The surface this binder covers is a patch of helices and loops, rich in lysine and arginine, on an anaerobic sulfatase-maturating enzyme from Planctomycetota. A 74-residue minibinder meets it with its second and third helices and the loop between them.

Target sequence: MNPFSLLVKPAGPDCNIACHYCFYSCKTSIFGEQKHRMSEQVLETMVRDYLRAGFEMNAIAFQGGEPTLMGLDFYKKLHKFENKYAKDGQQITNSLQTNGILLDDEWCEFLSKNGWLVGISLDGPKKYHDYYRVDKGGNGTYDRVVESIERCKRHNVQFNILVLVNNLNVQDPDEIFDFFVHEHGIKFLQFVPCVEYDEETGEVTDFSVDPEKFGSFLCRIYDRWKEYGPEKLSVRIFDSTMNYLLTRRHTNCSFAKRCDDYIVVEHNGEAYCCDFFVENNWDLGNIMEKNIADIARSEKKKAFGQRKTKLPKKCVLCRHHSICRGGCPKDRIPVNGDPVQPNYLCESYQQYFDHVVEDLKAMLTERGLLQQQG

Starting binder: MDLEKLSEEKSDDPEFQKLYEGIMIAFDDHDLSDPDDLKQFRMAADYLKEDFPKYKSITQRAFDEQIKEWEENR

Predicted starting complex, target first:
């Protein structure tokens, strides 16, 4: 059985802020308007059956709306079930993707002591962050998030920053780099492109990132990263690109051959194929009714993953075919449910791979990590 | 078929050089043991024949020989 990881949404679409660009808040059309909280019974079943699949490495990532809404006791129960069902030789990685608002000293102490990997959303300087990431009263969240980041540092929490690169913060990559790296001492960064579609028009939203600007942004961040010292700063897309060059495997699912690395488990035990495709036609069933390993190997999950291999002509003939694989299907315009059009970010990825691949090969070869190919 | 030799013989033909580049990309970038890559590999042949109709025969032969060589060595 091929390993898979879990992406768990224990509070469903529920969140304590009202981000203008949130792709998940609309899921109340599927789950209803009531409060959404994963029960202890669903949590235990999920952990028990996942660990009983027998993988050496087991990854459980908590996100969704805002997973800290479950409260700390929920995650203490998670650890009790992990200890109860883990067999000798099984390793478990727990991670949390959060807006950071609720991360007080008690939270940080728990996360640090238990070795959690924490992703904190921060879009850059206050002018960029507060434009889109507001609370339910419309007030900016920047000051609270930065305070939480400083608290995480004081408690030695392992964290990275997830930056949603949108129409505003894409414009000045040097400002973004200086802010995170030099002003705030961030050592782990993940840049995620903002691409959302208007449901009525089918067109990309105004807050979405421009493809040419995103490509330029990545290339400039790469140059700054290389000058700064690649060993001093982790940027996830550069790490994934290097991993591909070394092993022919990405750590970023956007560039994987197929979408088969993980399944989504919702607050009510319903399983889905992908974070971006929590929708009725990609429902895999409920973990309270089917074993989670059987859900992960289902024909429906396989069919979902194989959709990505239906590449357009441009990708089939592209010199970046093997390293790019067309990018995430979320950003391809579907034809009859199949993502057969070129990616909205195709120009970004062409620019990025043209800029970095040969340079990274040379760097890896110089360091003795990659064989010189003449 | 020796594609490298044919490319040298046609070094003054820019259309053939574009075709040759496309063939070599397809040969380098597909894992023929993967059914989905094999399907994409065959699609590459079809697209290159469509884009370079003067060379349909050469293109089809190159791809057919690559698949045959893989089948004989797997």
């Amino acid at each position: 059985m091929n390993p898979f990881s879990l992406l768990v949404k224990p509070a469903g679409p529920d969140c304590n802020i009202a981000c203008h660009y949130c792709f998940y808040s609309c899921k109340t059309s599927i789950f209803g308007e009531q409060k959404h909280r994963m029960s202890e019974q669903v949590l235990e079943t999920m952990v028990r059956d996942y660990l009983r699949a027998g993988f050496e490495m087991n990854a459980i990532a908590f996100q969704g709306g805002e997973p800290t809404l479950m409260g700390l006791d929920f995650y203490k129960k998670l650890h009790k079930f992990e200890n109860k069902y883990a067999k000798d030789g099984q390793q478990i990685t727990n991670s949390l993707q959060t807006n950071g608002i609720l991360l007080d000293d008690e939270w940080c102490e728990f996360l640090s002591k238990n070795g959690w990997l924490v992703g904190i959303s921060l879009d850059g300087p206050k002018k960029y962050h507060d434009y889109y990431r507001v609370d339910k009263g419309g007030n900016g969240t920047y000051d609270r998030v930065v305070e939480s980041i400083e608290r995480c540092k004081r408690h030695n929490v392992q964290f990275n920053i997830l930056v949603l690169v949108n129409n505003l913060n894409v414009q000045d990559p040097d400002e973004i780099f200086d802010f995170f790296v030099h002003e705030h001492g961030i050592k782990f960064l993940q840049f995620v492109p903002c691409v959302e579609y208007d449901e009525e028009t089918g067109e990309v939203t105004d807050f979405s990132v421009d493809p040419e600007k995103f490509g330029s942004f990545l290339c400039r961040i790469y140059d700054r990263w290389k000058e700064y010292g690649p060993e001093k700063l982790s940027v996830r897309i550069f790490d994934s690109t290097m991993n591909y060059l070394l092993t022919r495997r990405h750590t970023n699912c956007s560039f994987a051959k197929r979408c088969d690395d993980y399944i989504v488990v919702e607050h009510n035990g319903e399983a889905y194929c992908c974070d971006f495709f929590v929708e009725n036609n990609w429902d895999l069933g409920n973990i309270m009714e089917k074993n989670i390993a059987d859900i992960a190997r289902s024909e429906k999950k396989k069919a979902f993953g194989q959709r990505k291999t239906k590449l357009p002509k441009k990708c089939v003939l592209c010199r970046h075919h093997s390293i790019c694989r067309g990018g995430c299907p979320k950003d391809r315009i579907p034809v009859n449910g199949d993502p057969v059009q070129p990616n909205y970010l195709c120009e970004s990825y062409q620019q990025y791979f043209d800029h970095v691949v040969e340079d990274l090969k040379a760097m890896l070869t110089e360091r003795g990590l990659l064989q010189q190919q003449g | 078929m020796d594609l490298e030799k044919l490319s040298e013989e046609k070094s003054d033909d820019p259309e053939f050089q574009k075709l040759y580049e496309g063939i070599m990309i397809a040969f380098d970038d597909h894992d023929l043991s993967d059914p989905d890559d094999l399907k994409q590999f065959r699609m590459a042949a079809d697209y290159l024949k469509e884009d370079f109709p003067k060379y349909k025969s050469i293109t089809q032969r190159a791809f057919d020989e690559q698949i045959k060589e893989w089948e004989e060595n797997r």

All structures and effects on binding described here are computed predictions, and none comes from an experiment. Each design adds one mutation to the incumbent, the best binder so far, and is compared with it. Residues numbered up to 74 are the binder's, and those above 250 are the target's.

## Design 1: Ile25 to Asp

Ile25, in helix 2, rests against the target's Arg319. Would a negatively charged Asp make a better neighbour for that arginine?

Result: Predicted binding is essentially unchanged, and the starting binder remains the incumbent. Asp25 also lies against Arg319, without forming a salt bridge.

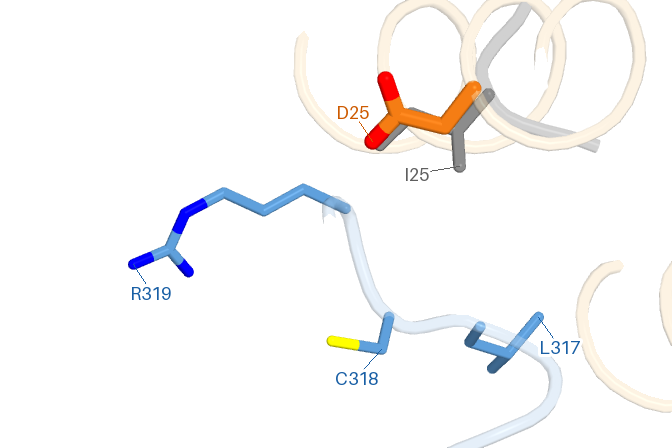
Ile25 to Asp, with the old side chain gray, the new one orange and the target's Leu317, Cys318 and Arg319 blue. Only one of the repeated predictions is pictured each time, with dashes for its possible hydrogen bonds; some don't hold up in repeat predictions, and the text doesn't count them.

## Design 2: Ala44 to Phe

Ala44, in helix 3, only grazes the target's Val316 and Leu317. What happens when Phe offers them an aromatic ring?

Result: The mutation is predicted to be severely damaging, so Ala44 stays. The binder can no longer be placed on the target with confidence, possibly because the ring has no room.

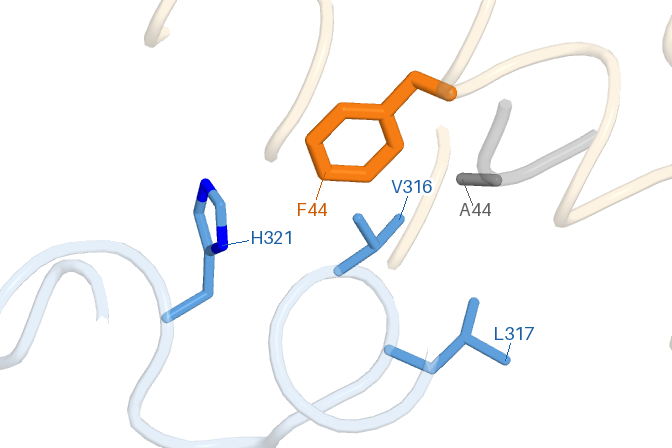
Ala44 to Phe, beside the target's Val316, Leu317 and His321.

## Design 3: Phe16 to Met

Phe16 sits in helix 2 and has no consistent contact with the target. Does exchanging it for a flexible Met matter?

Result: Met is predicted to be tolerated, with no gain to carry forward. It makes no lasting contact either, which probably explains the lack of effect.

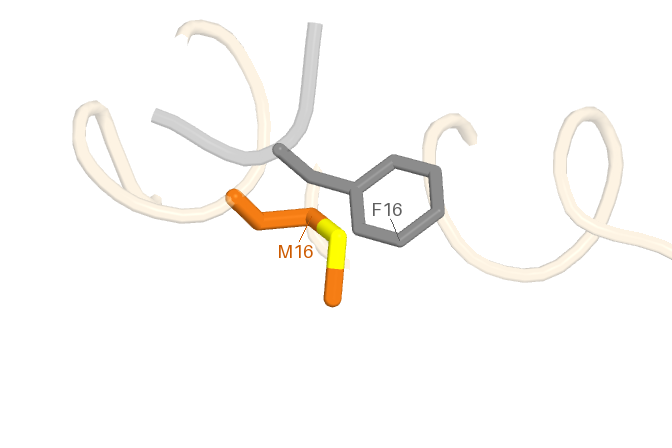
Phe16 to Met, with no target residue near enough to draw.

## Design 4: Gln40 to Asn

Gln40, in helix 3, hydrogen-bonds to the target's His321 and to the backbone of Thr309. How does Asn, the same amide one carbon shorter, compare?

Result: Predicted binding is improved, and this design becomes the incumbent. Asn40 only brushes Thr309, Leu311, Val316 and His321, while the binder's Asp37 loses its salt bridge to Lys257. These contacts do not explain the gain, though a shorter side chain may fit more easily.

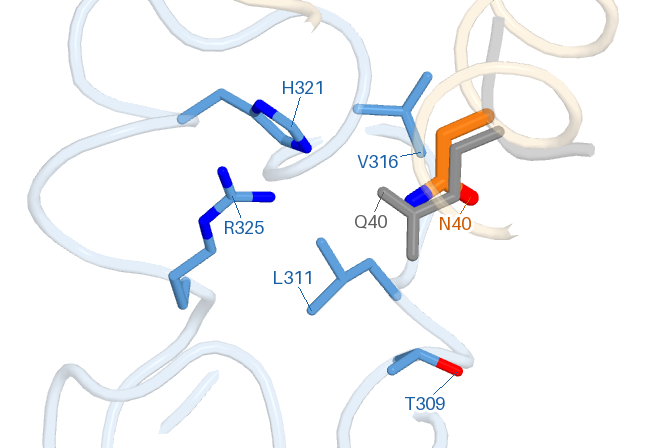
Gln40 to Asn, among the target's Thr309, Leu311, Val316 and His321.

## Design 5: Ala44 to Val

Ala44 offers just a methyl group to the target's Val316 and Leu317. What does the modest step up to Val do?

Result: Predicted binding is sharply reduced, and Ala44 is retained. Val44 does press against both residues, and salt bridges form from Asp37 to Lys257 and from Glu50 to Lys313, but His30 loses its contact with His321. Taken with Phe, this suggests that extra bulk here disturbs how helix 3 sits.

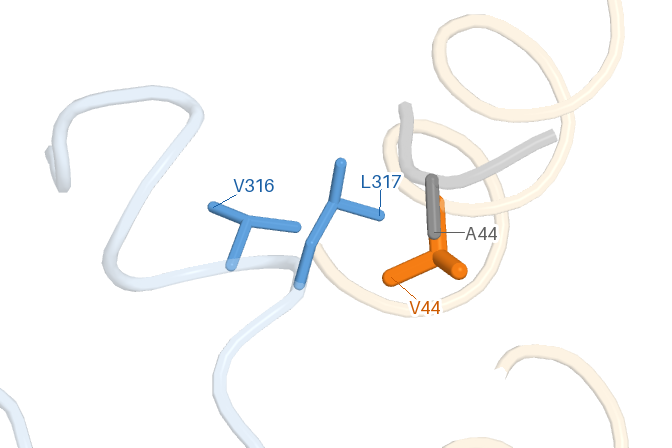
Ala44 to Val, next to the target's Val316 and Leu317.

## Design 6: Met43 to Ala

Met43, in helix 3, leans on the target's Val316. What follows from trimming it to Ala?

Result: The trim is predicted to be tolerated, leaving the incumbent in place. Ala43 scarcely reaches Val316, and Asn40 gains a hydrogen bond to the Thr309 backbone. The methionine's contact seems dispensable.

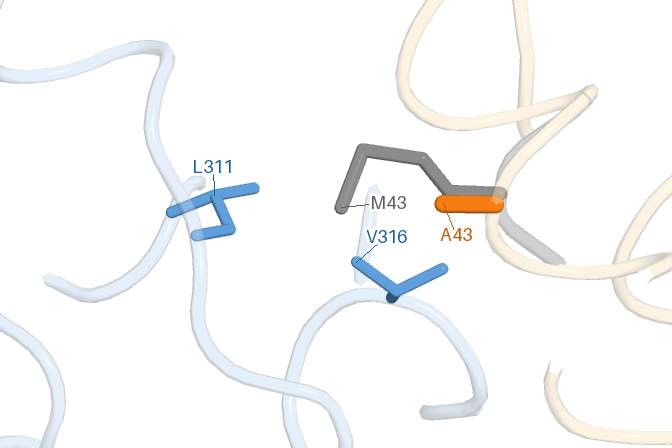
Met43 to Ala, near the target's Leu311 and Val316.

## Design 7: Tyr47 to Ile

Tyr47, in helix 3, lies across the target's Lys313, Val316 and Leu317. How does a branched, nonpolar Ile fare there?

Result: Ile is predicted to be damaging, and Tyr47 stays. Of the three contacts, Ile47 keeps only Leu317. The Asp51 salt bridge to Lys313 and the Asp29 hydrogen bond to Ser322 also disappear, although Ile25, Asp37 and Asn40 gain contacts. The broad ring probably covers surface that Ile cannot.

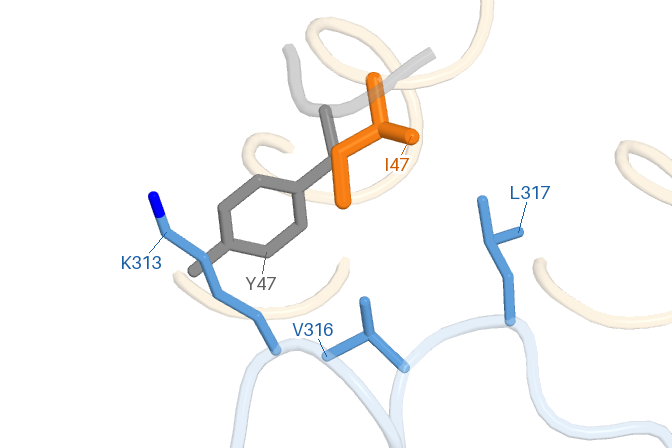
Tyr47 to Ile, with the target's Lys313, Val316 and Leu317.

## Design 8: Ser33 to Ala

Ser33, in the loop between helices 2 and 3, has no regular partner on the target. Does anything change when Ala removes its hydroxyl?

Result: Predicted binding is about the same, and the mutation is not kept. Ala33 finds no partner either, so the hydroxyl appears unimportant to the interface.

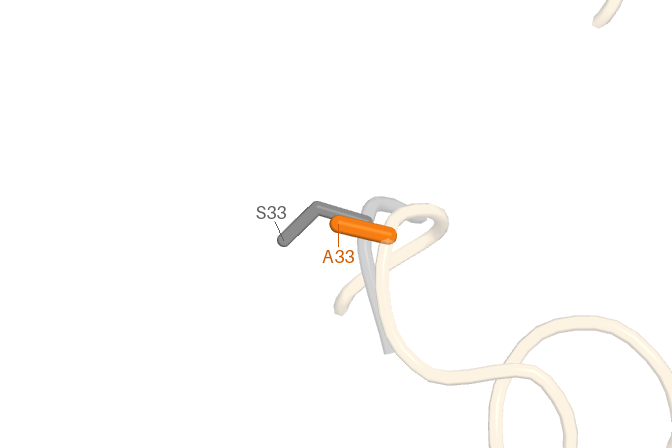
Ser33 to Ala, with no target residue close enough to show.

## Design 9: Ile25 to Trp

Ile25 touches the target's Arg319, and aromatic rings can stack on arginine. What does Trp do in its place?

Result: Trp is predicted to be strongly damaging, and the incumbent stands. Trp25 still meets Arg319, and Asp37 regains its salt bridge to Lys257, so the contacts leave the loss unexplained. Since the small Asp is tolerated, size is a plausible cause.

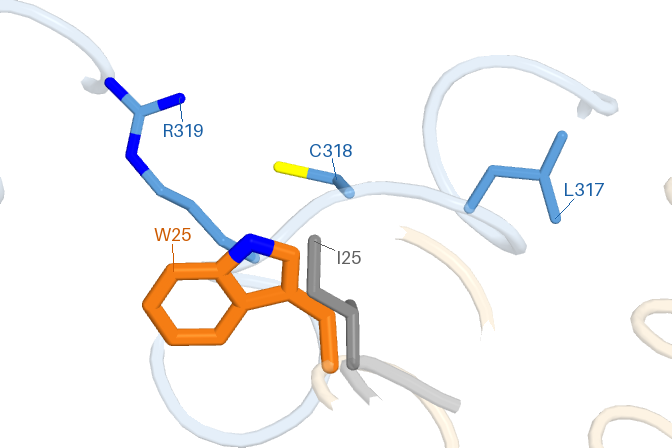
Ile25 to Trp, alongside the target's Leu317, Cys318 and Arg319.

## Design 10: Leu48 to Trp

Leu48, in helix 3, makes a nonpolar contact with the target's Leu317. Does the larger surface of Trp help or hinder?

Result: Predicted binding is reduced, so Leu48 remains. Trp48 keeps the Leu317 contact, and Glu50 gains a salt bridge to Lys313. Neither accounts for the decline, but the rigid ring may fit less comfortably than leucine.

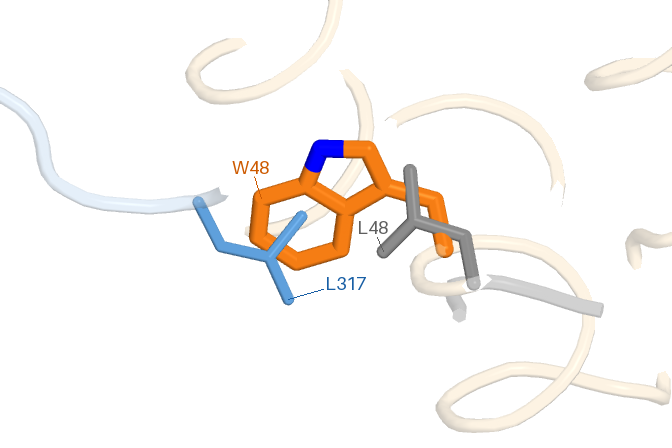
Leu48 to Trp, beside the target's Leu317.

## Design 11: Ala26 to Val

Ala26, in helix 2, makes no persistent contact with the target. What comes of the two extra methyl groups of Val?

Result: The mutation is predicted to be advantageous, and Val26 joins Asn40 in the incumbent. It reaches the target's Leu317, which Tyr47 and Leu48 also touch. More complete burial of that leucine is the likely benefit.

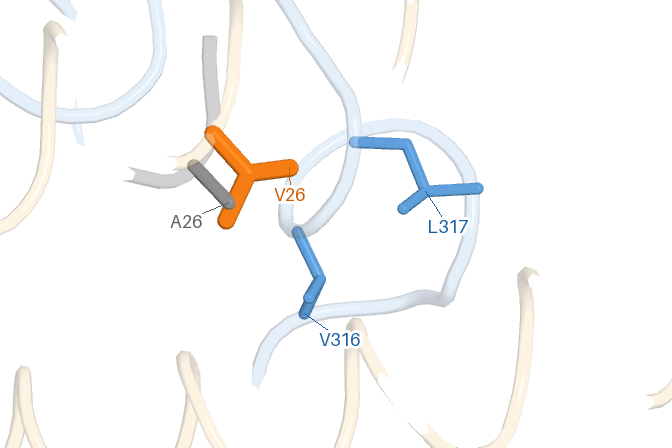
Ala26 to Val, near the target's Val316 and Leu317.

## Design 12: Tyr47 to Asp

Tyr47 touches the target's positively charged Lys313 as well as Val316 and Leu317. Is an acidic Asp a good trade for the ring?

Result: Predicted binding is greatly reduced, and Tyr47 is kept. No reliable arrangement of the complex emerges. As with Ile, lost coverage is the probable cause, perhaps compounded by placing a charge beside two nonpolar residues.

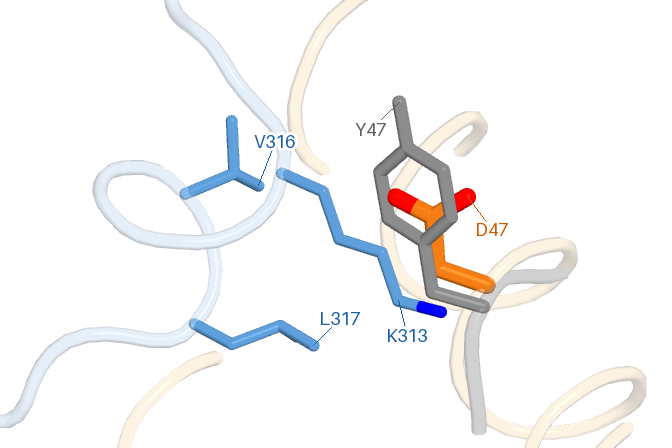
Tyr47 to Asp, next to the target's Lys313, Val316 and Leu317.

## Design 13: Asp29 to Gln

Asp29, in helix 2, sits against the target's Ser322 and hydrogen-bonds with both it and His321. How does a longer, neutral Gln do on this positively charged surface?

Result: Gln is predicted to be advantageous and enters the incumbent. Gln29 hydrogen-bonds to the backbones of Arg319, His321 and Ser322 and to the Ser322 side chain, while lying against Arg319 and His321. His30 and Asp37 gain hydrogen bonds to His321 as Asn40 loses one. Longer reach, and an amide that both donates and accepts hydrogen bonds, probably suit this stretch of backbone.

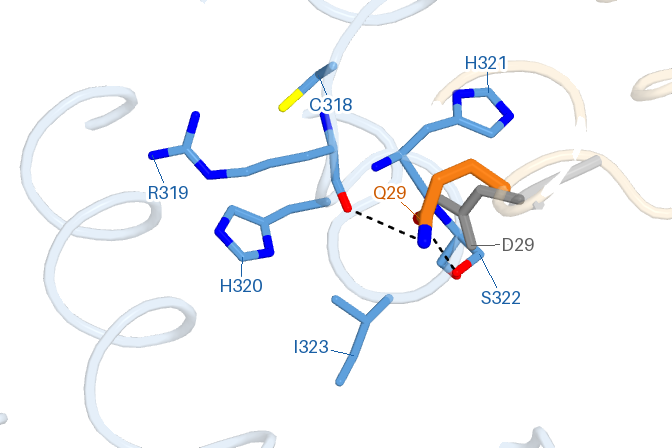
Asp29 to Gln, with the target's segment from Cys318 to Ile323.

## Design 14: Ile25 to Val

Ile25 still lies against the target's Arg319. Does Val, one carbon smaller, make a difference?

Result: Predicted binding is effectively unchanged, and Ile25 stays. Val25 holds the same contact, consistent with a position that accepts smaller side chains more readily than a bulky one.

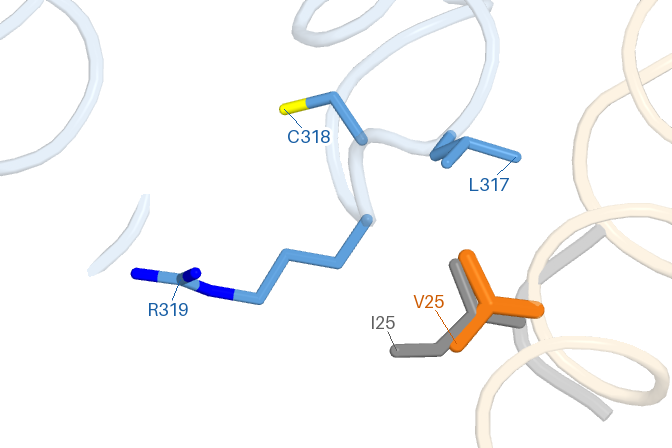
Ile25 to Val, beside the target's Leu317, Cys318 and Arg319.

## What does this target want from a binder?

The best design combines Ala26 to Val, Asp29 to Gln and Gln40 to Asn. Its predicted binding is greatly improved over the start, and its interface is modelled with confidence.

Final binder: MDLEKLSEEKSDDPEFQKLYEGIMIVFDQHDLSDPDDLKNFRMAADYLKEDFPKYKSITQRAFDEQIKEWEENR

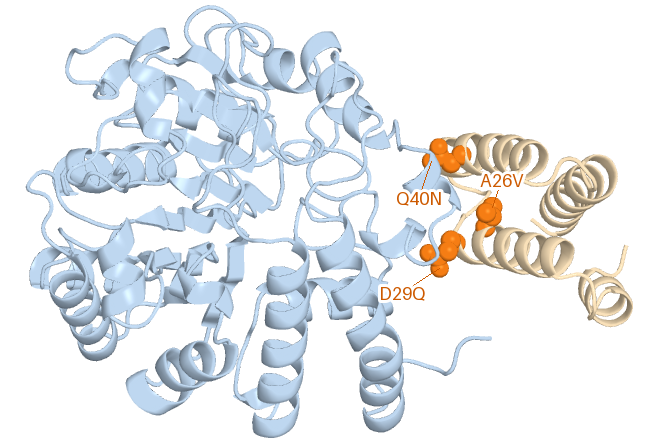
The whole final complex, with the target pale blue, the binder pale orange and the changed side chains Val26, Gln29 and Asn40 as orange spheres.

The predictions favor a closely fitted cover over the target's Val316 and Leu317: a broad aromatic Tyr at binder position 47, moderate nonpolar side chains at 26 and 48, and a tiny Ala at 44. Beside this, they favor a long amide at 29 to bond with the target's backbone from Arg319 to Ser322, and a short amide at 40. In the final model, the binder's Asp34, Asp36, Asp37 and Asp51 pair with Lys257, Arg258, Arg325 and Lys313 respectively, though no mutation tests them directly.

Positions 16, 33 and 43 are predicted to tolerate the one substitution tried at each, and 25 accepts Asp or Val. The changes to avoid, on these predictions, are added bulk at 44, Trp at 25 or 48, and loss of the ring at 47.